# Side-chain replacements in a minibinder against Haemophilus beta-lactamase

The target, beta-lactamase from Haemophilus: MKLTKTLLTNALLATSIFSFQSTAWADTTSQFQQALKASEKNDYETALKLLQPLAKQGHTDSQYLLGLMYAGGIGVKSNISTANKWFRKACDNGYQKACKHLQ

The starting 63-residue binder: SEEEKRRDEAEIERLIRLLPEWLGELFGDFYERLYARYGNTRDVRKFMIRLLRAIVANYRARQ

Predicted structure:
């Protein structure tokens, strides 16, 4: 009886966490595509606003694109140190080609 | 179309060659990544062309 209430509470928490994570990852892909569309319109301020939370969540393509934007000064002042930080994160997430550009 | 695809790919290669080798490699690797994930779609190629044009312009402005 007591274990049933605890298991139910944990199951509800786990279900909520799983549902939130699944929704966030689906939203992450859509948000990345929105950042690409903003970049097509040369609205790099909007692109950066969309990419930063994605990159912080571990979205590898967003991490690499942010690295490119800082390395090339696209929408931001060029900053190679910040670019390498993002390339390191993409590398650590398994994008091996990002690793070769680190110092 | 295949003709548009070939023209877009040639423009991407041309723009990459206008950058320093290290920077061109970074953008070439990104194009390859998008190609693998989303395919060689018109949207991917046009996005890459616009991004590359922006970086080439910024690089030349810093000279």
């Amino acid at each position: 009886m007591k274990l049933t209430k605890t298991l139910l509470t944990n199951a509800l928490l786990a279900t909520s966490i799983f549902s939130f994570q699944s929704t966030a990852w689906a939203d992450t892909t859509s948000q990345f595509q929105q950042a690409l569309k903003a970049s097509e319109k040369n609205d790099y301020e909007t692109a950066l606003k969309l990419l930063q939370p994605l990159a912080k969540q571990g979205h590898t393509d967003s991490q690499y694109l942010l690295g490119l934007m800082y390395a090339g000064g696209i929408g931001v002042k060029s900053n190679i140190s910040t670019a390498n930080k993002w390339f390191r994160k993409a590398c650590d997430n398994g994008y091996q080609k990002a690793c070769k550009h680190l110092q | 179309s295949e003709e548009e695809k070939r023209r877009d790919e040639a423009e991407i290669e041309r723009l990459i060659r206008l950058l320093p080798e290290w920077l061109g490699e970074l953008f070439g690797d990104f194009y390859e990544r998008l190609y693998a994930r989303y395919g060689n779609t018109r949207d991917v190629r046009k996005f890459m062309i616009r991004l590359l044009r922006a970086i080439v312009a910024n690089y030349r402005a810093r000279q």

Binder helices 2 and 3 cover a hydrophobic patch formed by target Y64, L65, L68 and I74, bordered by the target's charged E40, D61, K97 and K100. All structures and outcomes here come from computational prediction, not measurement. Each mutant is made from and compared with the incumbent, the best design so far.

## W22G and F27I

Is W22G with F27I predicted to be affinity-enhancing, affinity-reducing or affinity-neutral? Affinity-neutral, so the start remains the incumbent. In helix 2, glycine gives up a glancing contact with target I80, while isoleucine reaches target L68 but no longer I74. These contacts appear dispensable here.

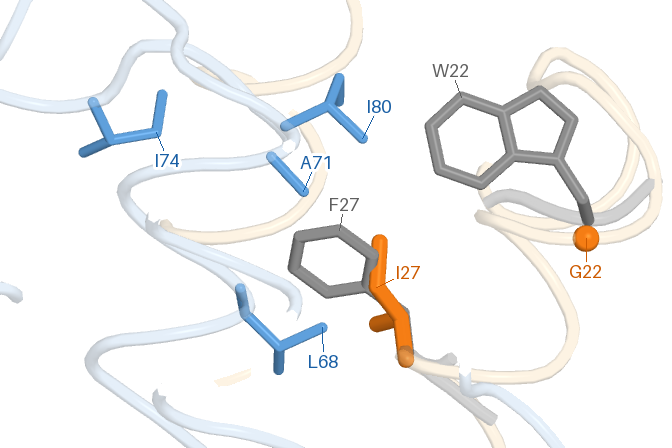
W22G and F27I beside target L68, A71, I74 and I80, with old side chains gray, new ones orange and target residues blue. Throughout, dashed lines are the polar contacts of just the one model drawn; the text follows the consensus of the predictions, so the two can differ.

## F27M and F30S

Will F27M and F30S strengthen predicted binding? No, they weaken it. Methionine loses target I74, serine keeps target Y64 but loses L65 and L68, and the binder shifts. A small polar residue probably covers these leucines poorly.

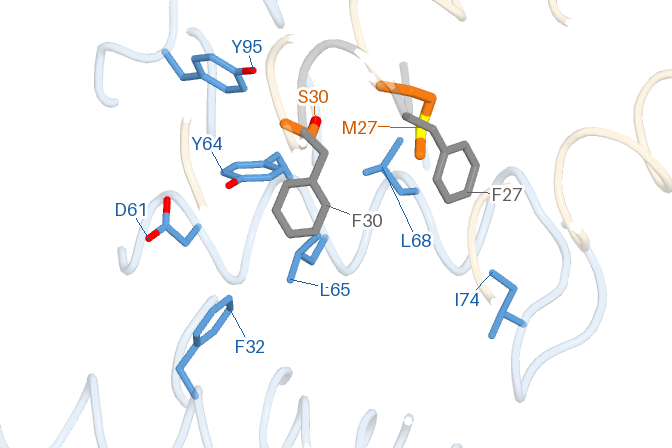
F27M and F30S near target Y64, L65, L68 and I74.

## F27Y and I55A

Is the F27Y, I55A mutant a predicted downgrade? No, a large upgrade, and it becomes the incumbent. Tyrosine keeps the ring's contacts and adds a hydrogen bond to the backbone of target L68. Alanine, in helix 3, leaves target G72 but retains I74, and binder L51 gains target L65. Less bulk may let the helix settle, though neither replacement is tested alone.

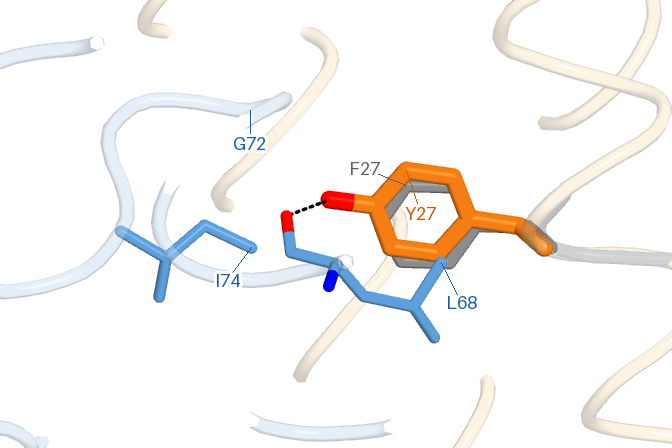
F27Y beside target L68, G72 and I74.

## R33V and Y38W

How should R33V with Y38W be categorised for predicted affinity? Strongly affinity-reducing. Valine forfeits the salt bridge to target D61, while tryptophan spreads from target F32 onto T29 and Q33. Binder E25 also loses its salt bridge to target K100. The added surface apparently cannot replace charge pairing.

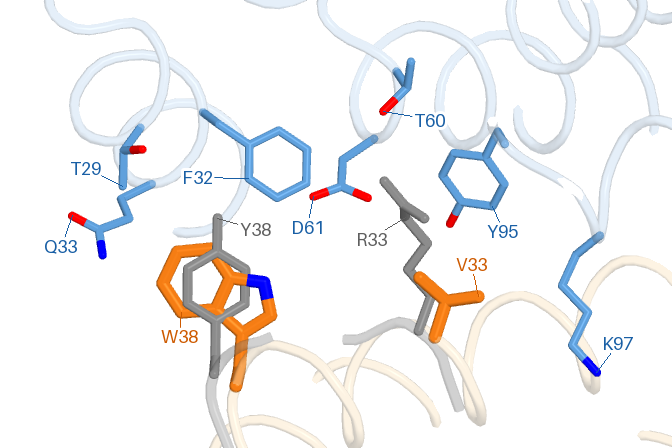
R33V and Y38W among target T29, F32, Q33, D61 and Y95.

## D29E and A55W

Are D29E and A55W expected to make the binder engage more strongly? No, far less strongly. Glutamate keeps the charge, yet loses the salt bridges to target K97 and K100 and the hydrogen bond to H101. Tryptophan reaches target L68 as binder Y27 loses its hydrogen bond there, suggesting crowding.

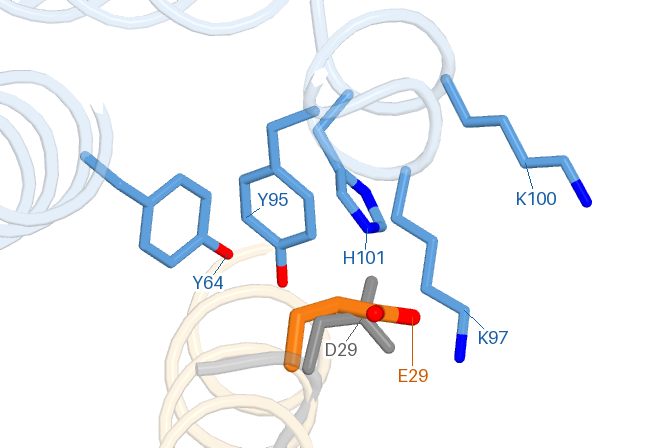
D29E near target K97, K100 and H101.

## D29M and F30V

Should D29M with F30V count as a predicted downgrade? Yes, a large one. Uncharged methionine rests against target A98 and H101 but cannot pair with the target lysines. Valine, shorter than phenylalanine, loses target L65. Either loss could contribute.

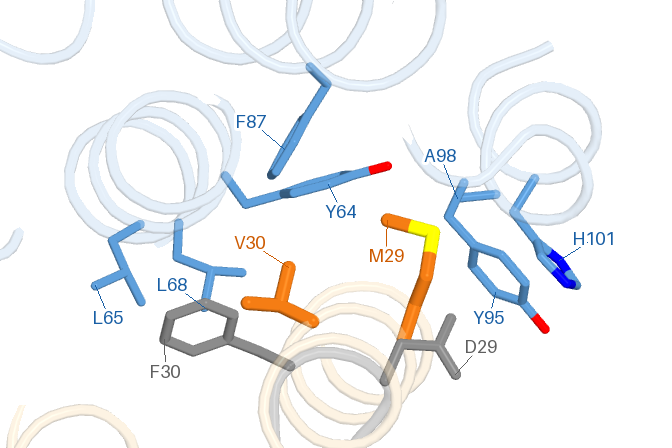
D29M and F30V with target Y64, L65, L68, A98 and H101.

## E25Q and R62L

Do E25Q and R62L enhance, reduce or preserve computed affinity? They roughly preserve it and are not kept. Glutamine drops the salt bridge to target K100, which therefore seems optional. Near the binder's end, leucine only grazes target S78, as arginine does.

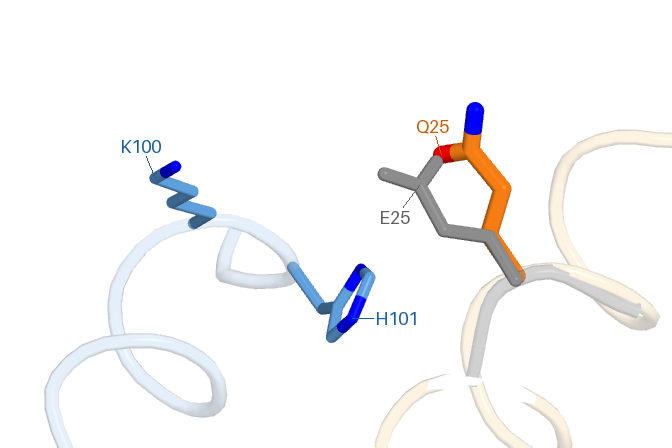
E25Q beside target K100 and H101.

## R33F and R37H

Will R33F and R37H tighten modelled binding? No, it is much weaker. Both helix 2 arginines form salt bridges with target D61 in the incumbent. Phenylalanine lies against D61 without balancing its charge, and histidine makes no lasting contact. This carboxylate seems to need a positive partner.

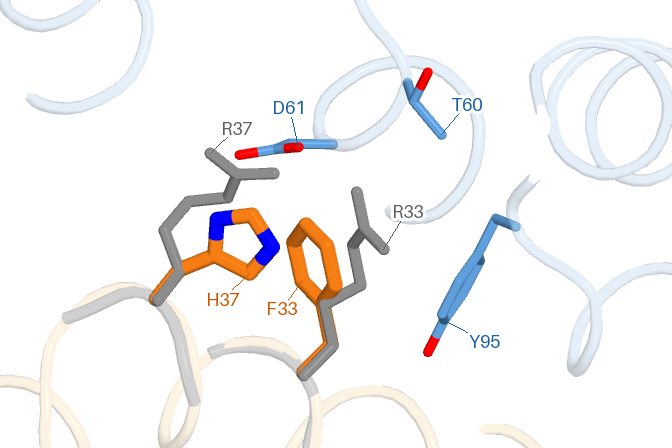
R33F and R37H around target T60, D61 and Y95.

## A55F and R62H

Is A55F with R62H a step down in the predictions? Yes, a long step down. Phenylalanine still meets target I74, but binder Y27 loses that contact and its hydrogen bond to target L68. Histidine gives up only a faint touch on target S78, so crowding at binder position 55 is the likelier cause.

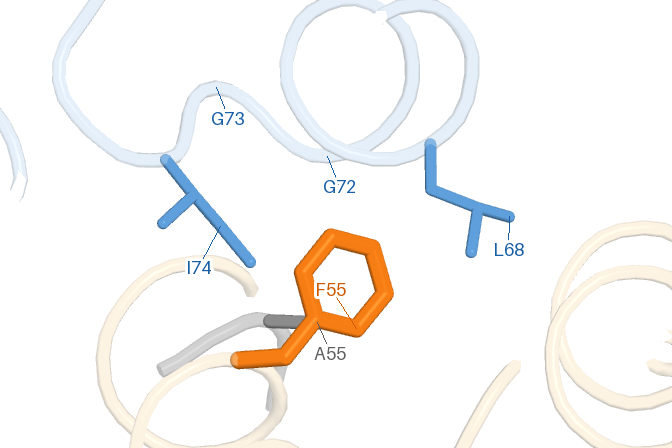
A55F against target L68, G72, G73 and I74.

## Y27F and R50N

Which predicted affinity category fits Y27F with R50N? Affinity-neutral, and the incumbent stays. Phenylalanine retains target L68 and I74 without the hydrogen bond, suggesting that the hydroxyl is not essential. In helix 3, asparagine trades hydrogen bonding with target S39 for a bond to the backbone of target E40.

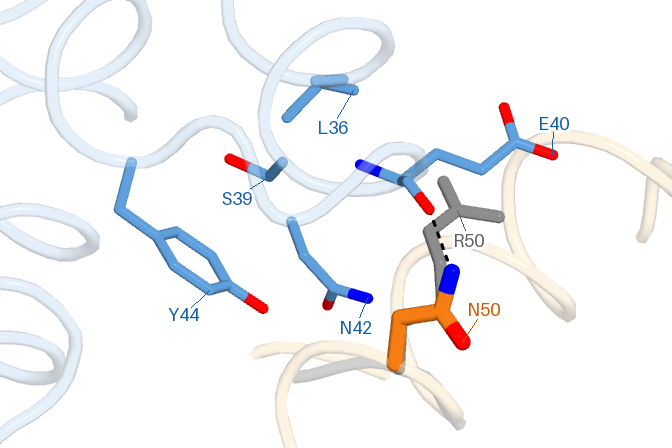
R50N near target S39, E40 and Y44.

## D29H and F30A

Should we expect stronger engagement from D29H and F30A? No, weaker. Histidine loses the salt bridges to target K97 and K100 and the hydrogen bond to H101. Alanine reaches target Y64 but neither L65 nor L68, so both polar and hydrophobic losses may matter.

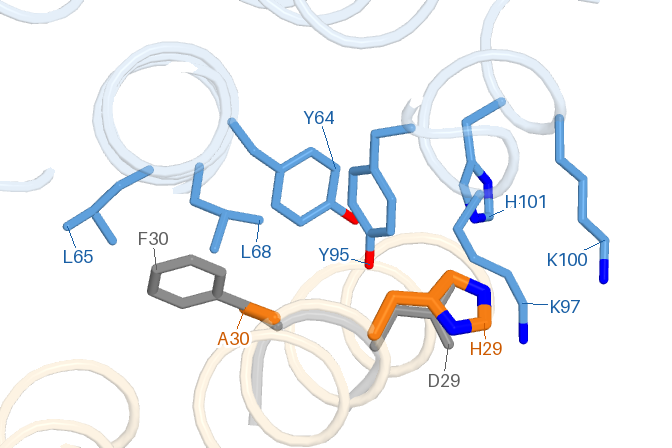
D29H and F30A among target Y64, L65, L68, K97, K100 and H101.

## L26A and D43L

Does L26A with D43L rank as a computed downgrade? No, an upgrade, and both carry forward. Alanine loses target F87 but keeps its backbone hydrogen bond to target Y64. In helix 3, leucine leans on target K37, whereas aspartate has no stable partner. The lysine's hydrocarbon stem may suit leucine, though the two effects cannot be separated.

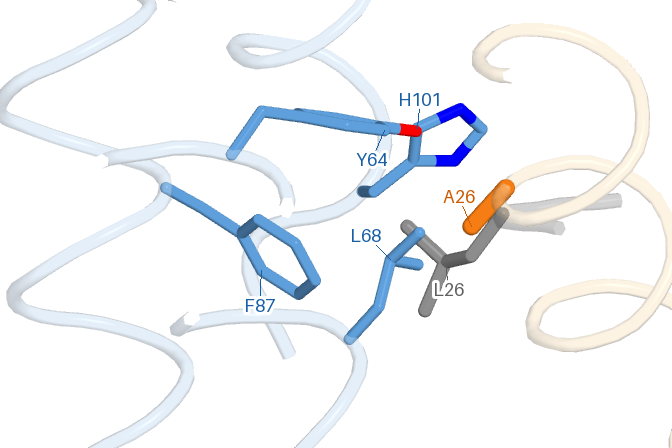
L26A beside target Y64, L68, F87 and H101.

## L23M and R37Y

Is L23M with R37Y enhancing, reducing or neutral for predicted affinity? Neutral, so neither is kept. Methionine sits more fully on target A71, while tyrosine loses the salt bridge to target D61. Binder R33 still pairs with that acid, which may suffice.

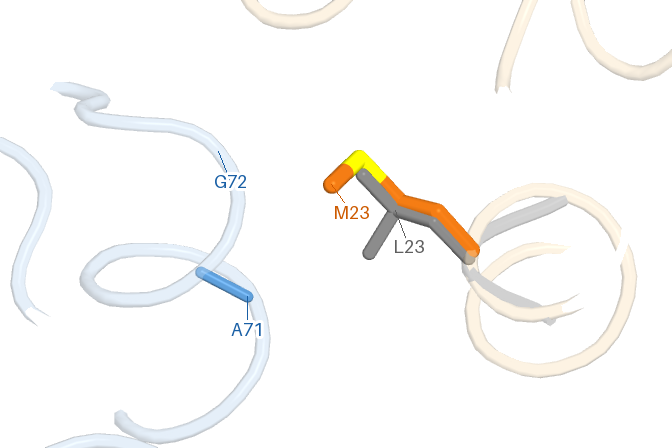
L23M next to target A71 and G72.

## Y27E and L51M

Will Y27E and L51M give a stronger predicted hold? No, about the same, and the incumbent stands. Glutamate still touches target L68 but loses the hydrogen bond and target I74. Methionine adds target L68 to leucine's contacts with L65 and I74, possibly compensating.

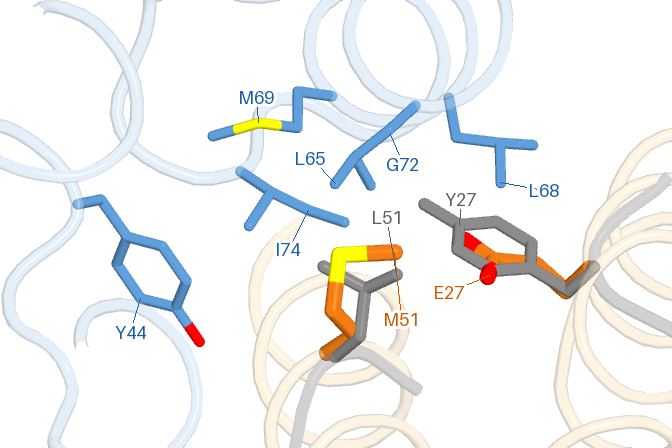
Y27E and L51M with target L65, L68 and I74.

## R33Y and N58I

Is the R33Y, N58I mutant modelled as a downgrade? Yes. Tyrosine offers target D61 a hydrogen bond in place of a salt bridge. Isoleucine meets target I74 but gives up asparagine's hydrogen bonds to the backbone of target G72 and G73. Either exchange could be unfavorable.

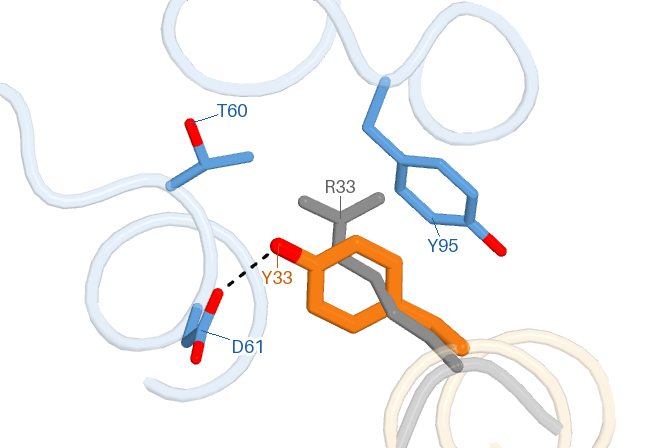
R33Y near target T60, D61 and Y95.

## Y27F and R50S

How do the predictions categorise Y27F with R50S? Affinity-enhancing, making this the incumbent. Where arginine simply rests on target E40, serine also hydrogen-bonds to target N42, Y44 and the backbone of S39. Phenylalanine keeps target L68 and I74 without tyrosine's hydrogen bond. Serine's close polar network is a plausible explanation, though it is not tested alone.

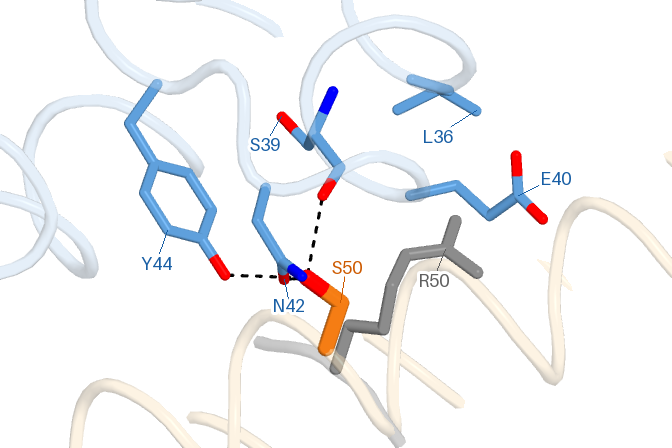
R50S among target S39, E40, N42 and Y44.

## L43R and F47V

Are L43R and F47V predicted to strengthen engagement? No, it stays about level, and neither is adopted. Arginine forms a salt bridge with target E40 but approaches the positive K37, effects that may cancel. Valine keeps target L36 and exchanges S39 and L65 for E40.

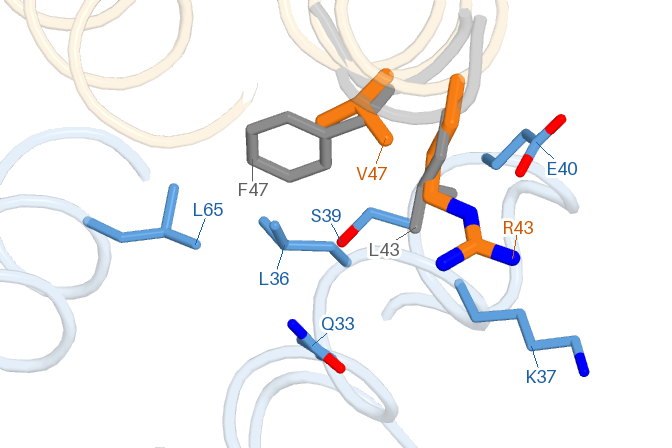
L43R and F47V beside target L36, K37, S39, E40 and L65.

## F30Y and A55F

Would F30Y with A55F be a predicted downgrade? Yes, it would. Tyrosine keeps target Y64, L65 and L68 and bonds to the backbone of D61, while phenylalanine adds target L68 and G72. However, binder W22 loses target I80 and Q103, and binder L23 loses target A71. The extra bulk may disturb the fit nearby.

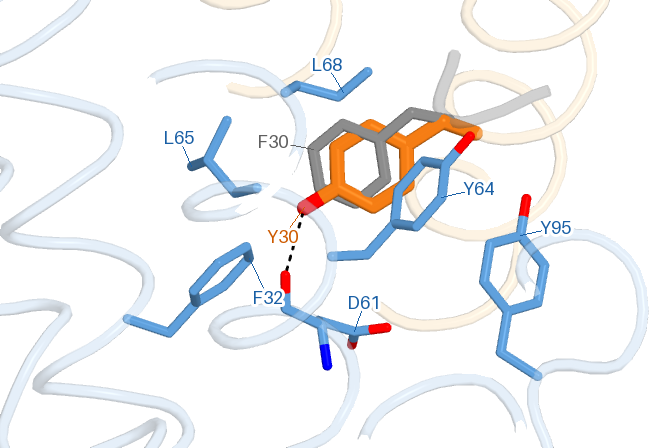
F30Y against target D61, Y64, L65 and L68.

## L23I and A55L

Does L23I with A55L raise, lower or maintain expected affinity? It lowers it greatly. Isoleucine only skims target A71, and leucine meets target G72 instead of I74. Binder F27 and L51 lose target I74 and L65 respectively, again suggesting crowding at position 55.

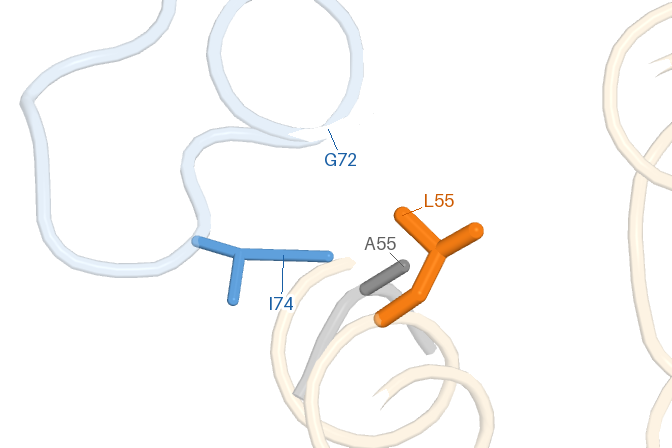
A55L beside target G72 and I74.

## The resulting design

The best design carries L26A, D43L, R50S and I55A, with phenylalanine restored at position 27. It ranks far above the start, and its interface is predicted with confidence.

Its sequence: SEEEKRRDEAEIERLIRLLPEWLGEAFGDFYERLYARYGNTRLVRKFMISLLRAAVANYRARQ

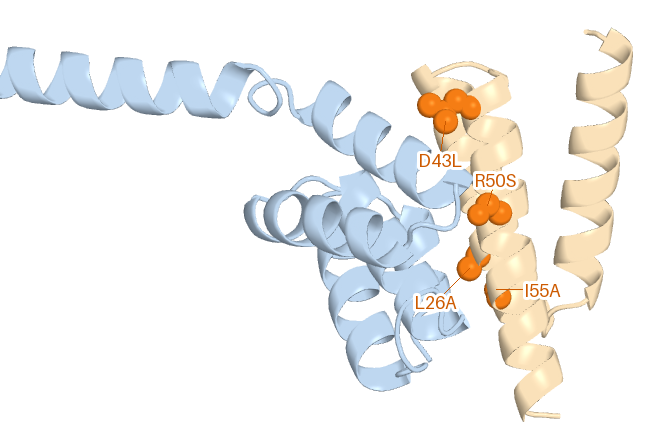
The final complex, with the target pale blue, the binder pale orange and side chains that differ from the start as orange spheres.

## What this target wants

On binder helix 2, the predictions favor phenylalanine at 30 over target Y64, L65 and L68, a short acid at 29 facing target K97, K100 and H101, and arginine at 33 paired with target D61. Alanine suffices at 26, and positions 22, 25 and 27 appear more forgiving.

On helix 3, they favor alanine at 55 against target I74, serine at 50 bonding to target S39, N42 and Y44, and leucine at 43 along target K37, although a mutant with arginine there holds level.

Because replacements come in pairs, these preferences are inferences. The most consistent warnings are against enlarging binder A55 or replacing binder D29, F30 or R33: every such mutant has weaker predicted binding, even when it gains new contacts.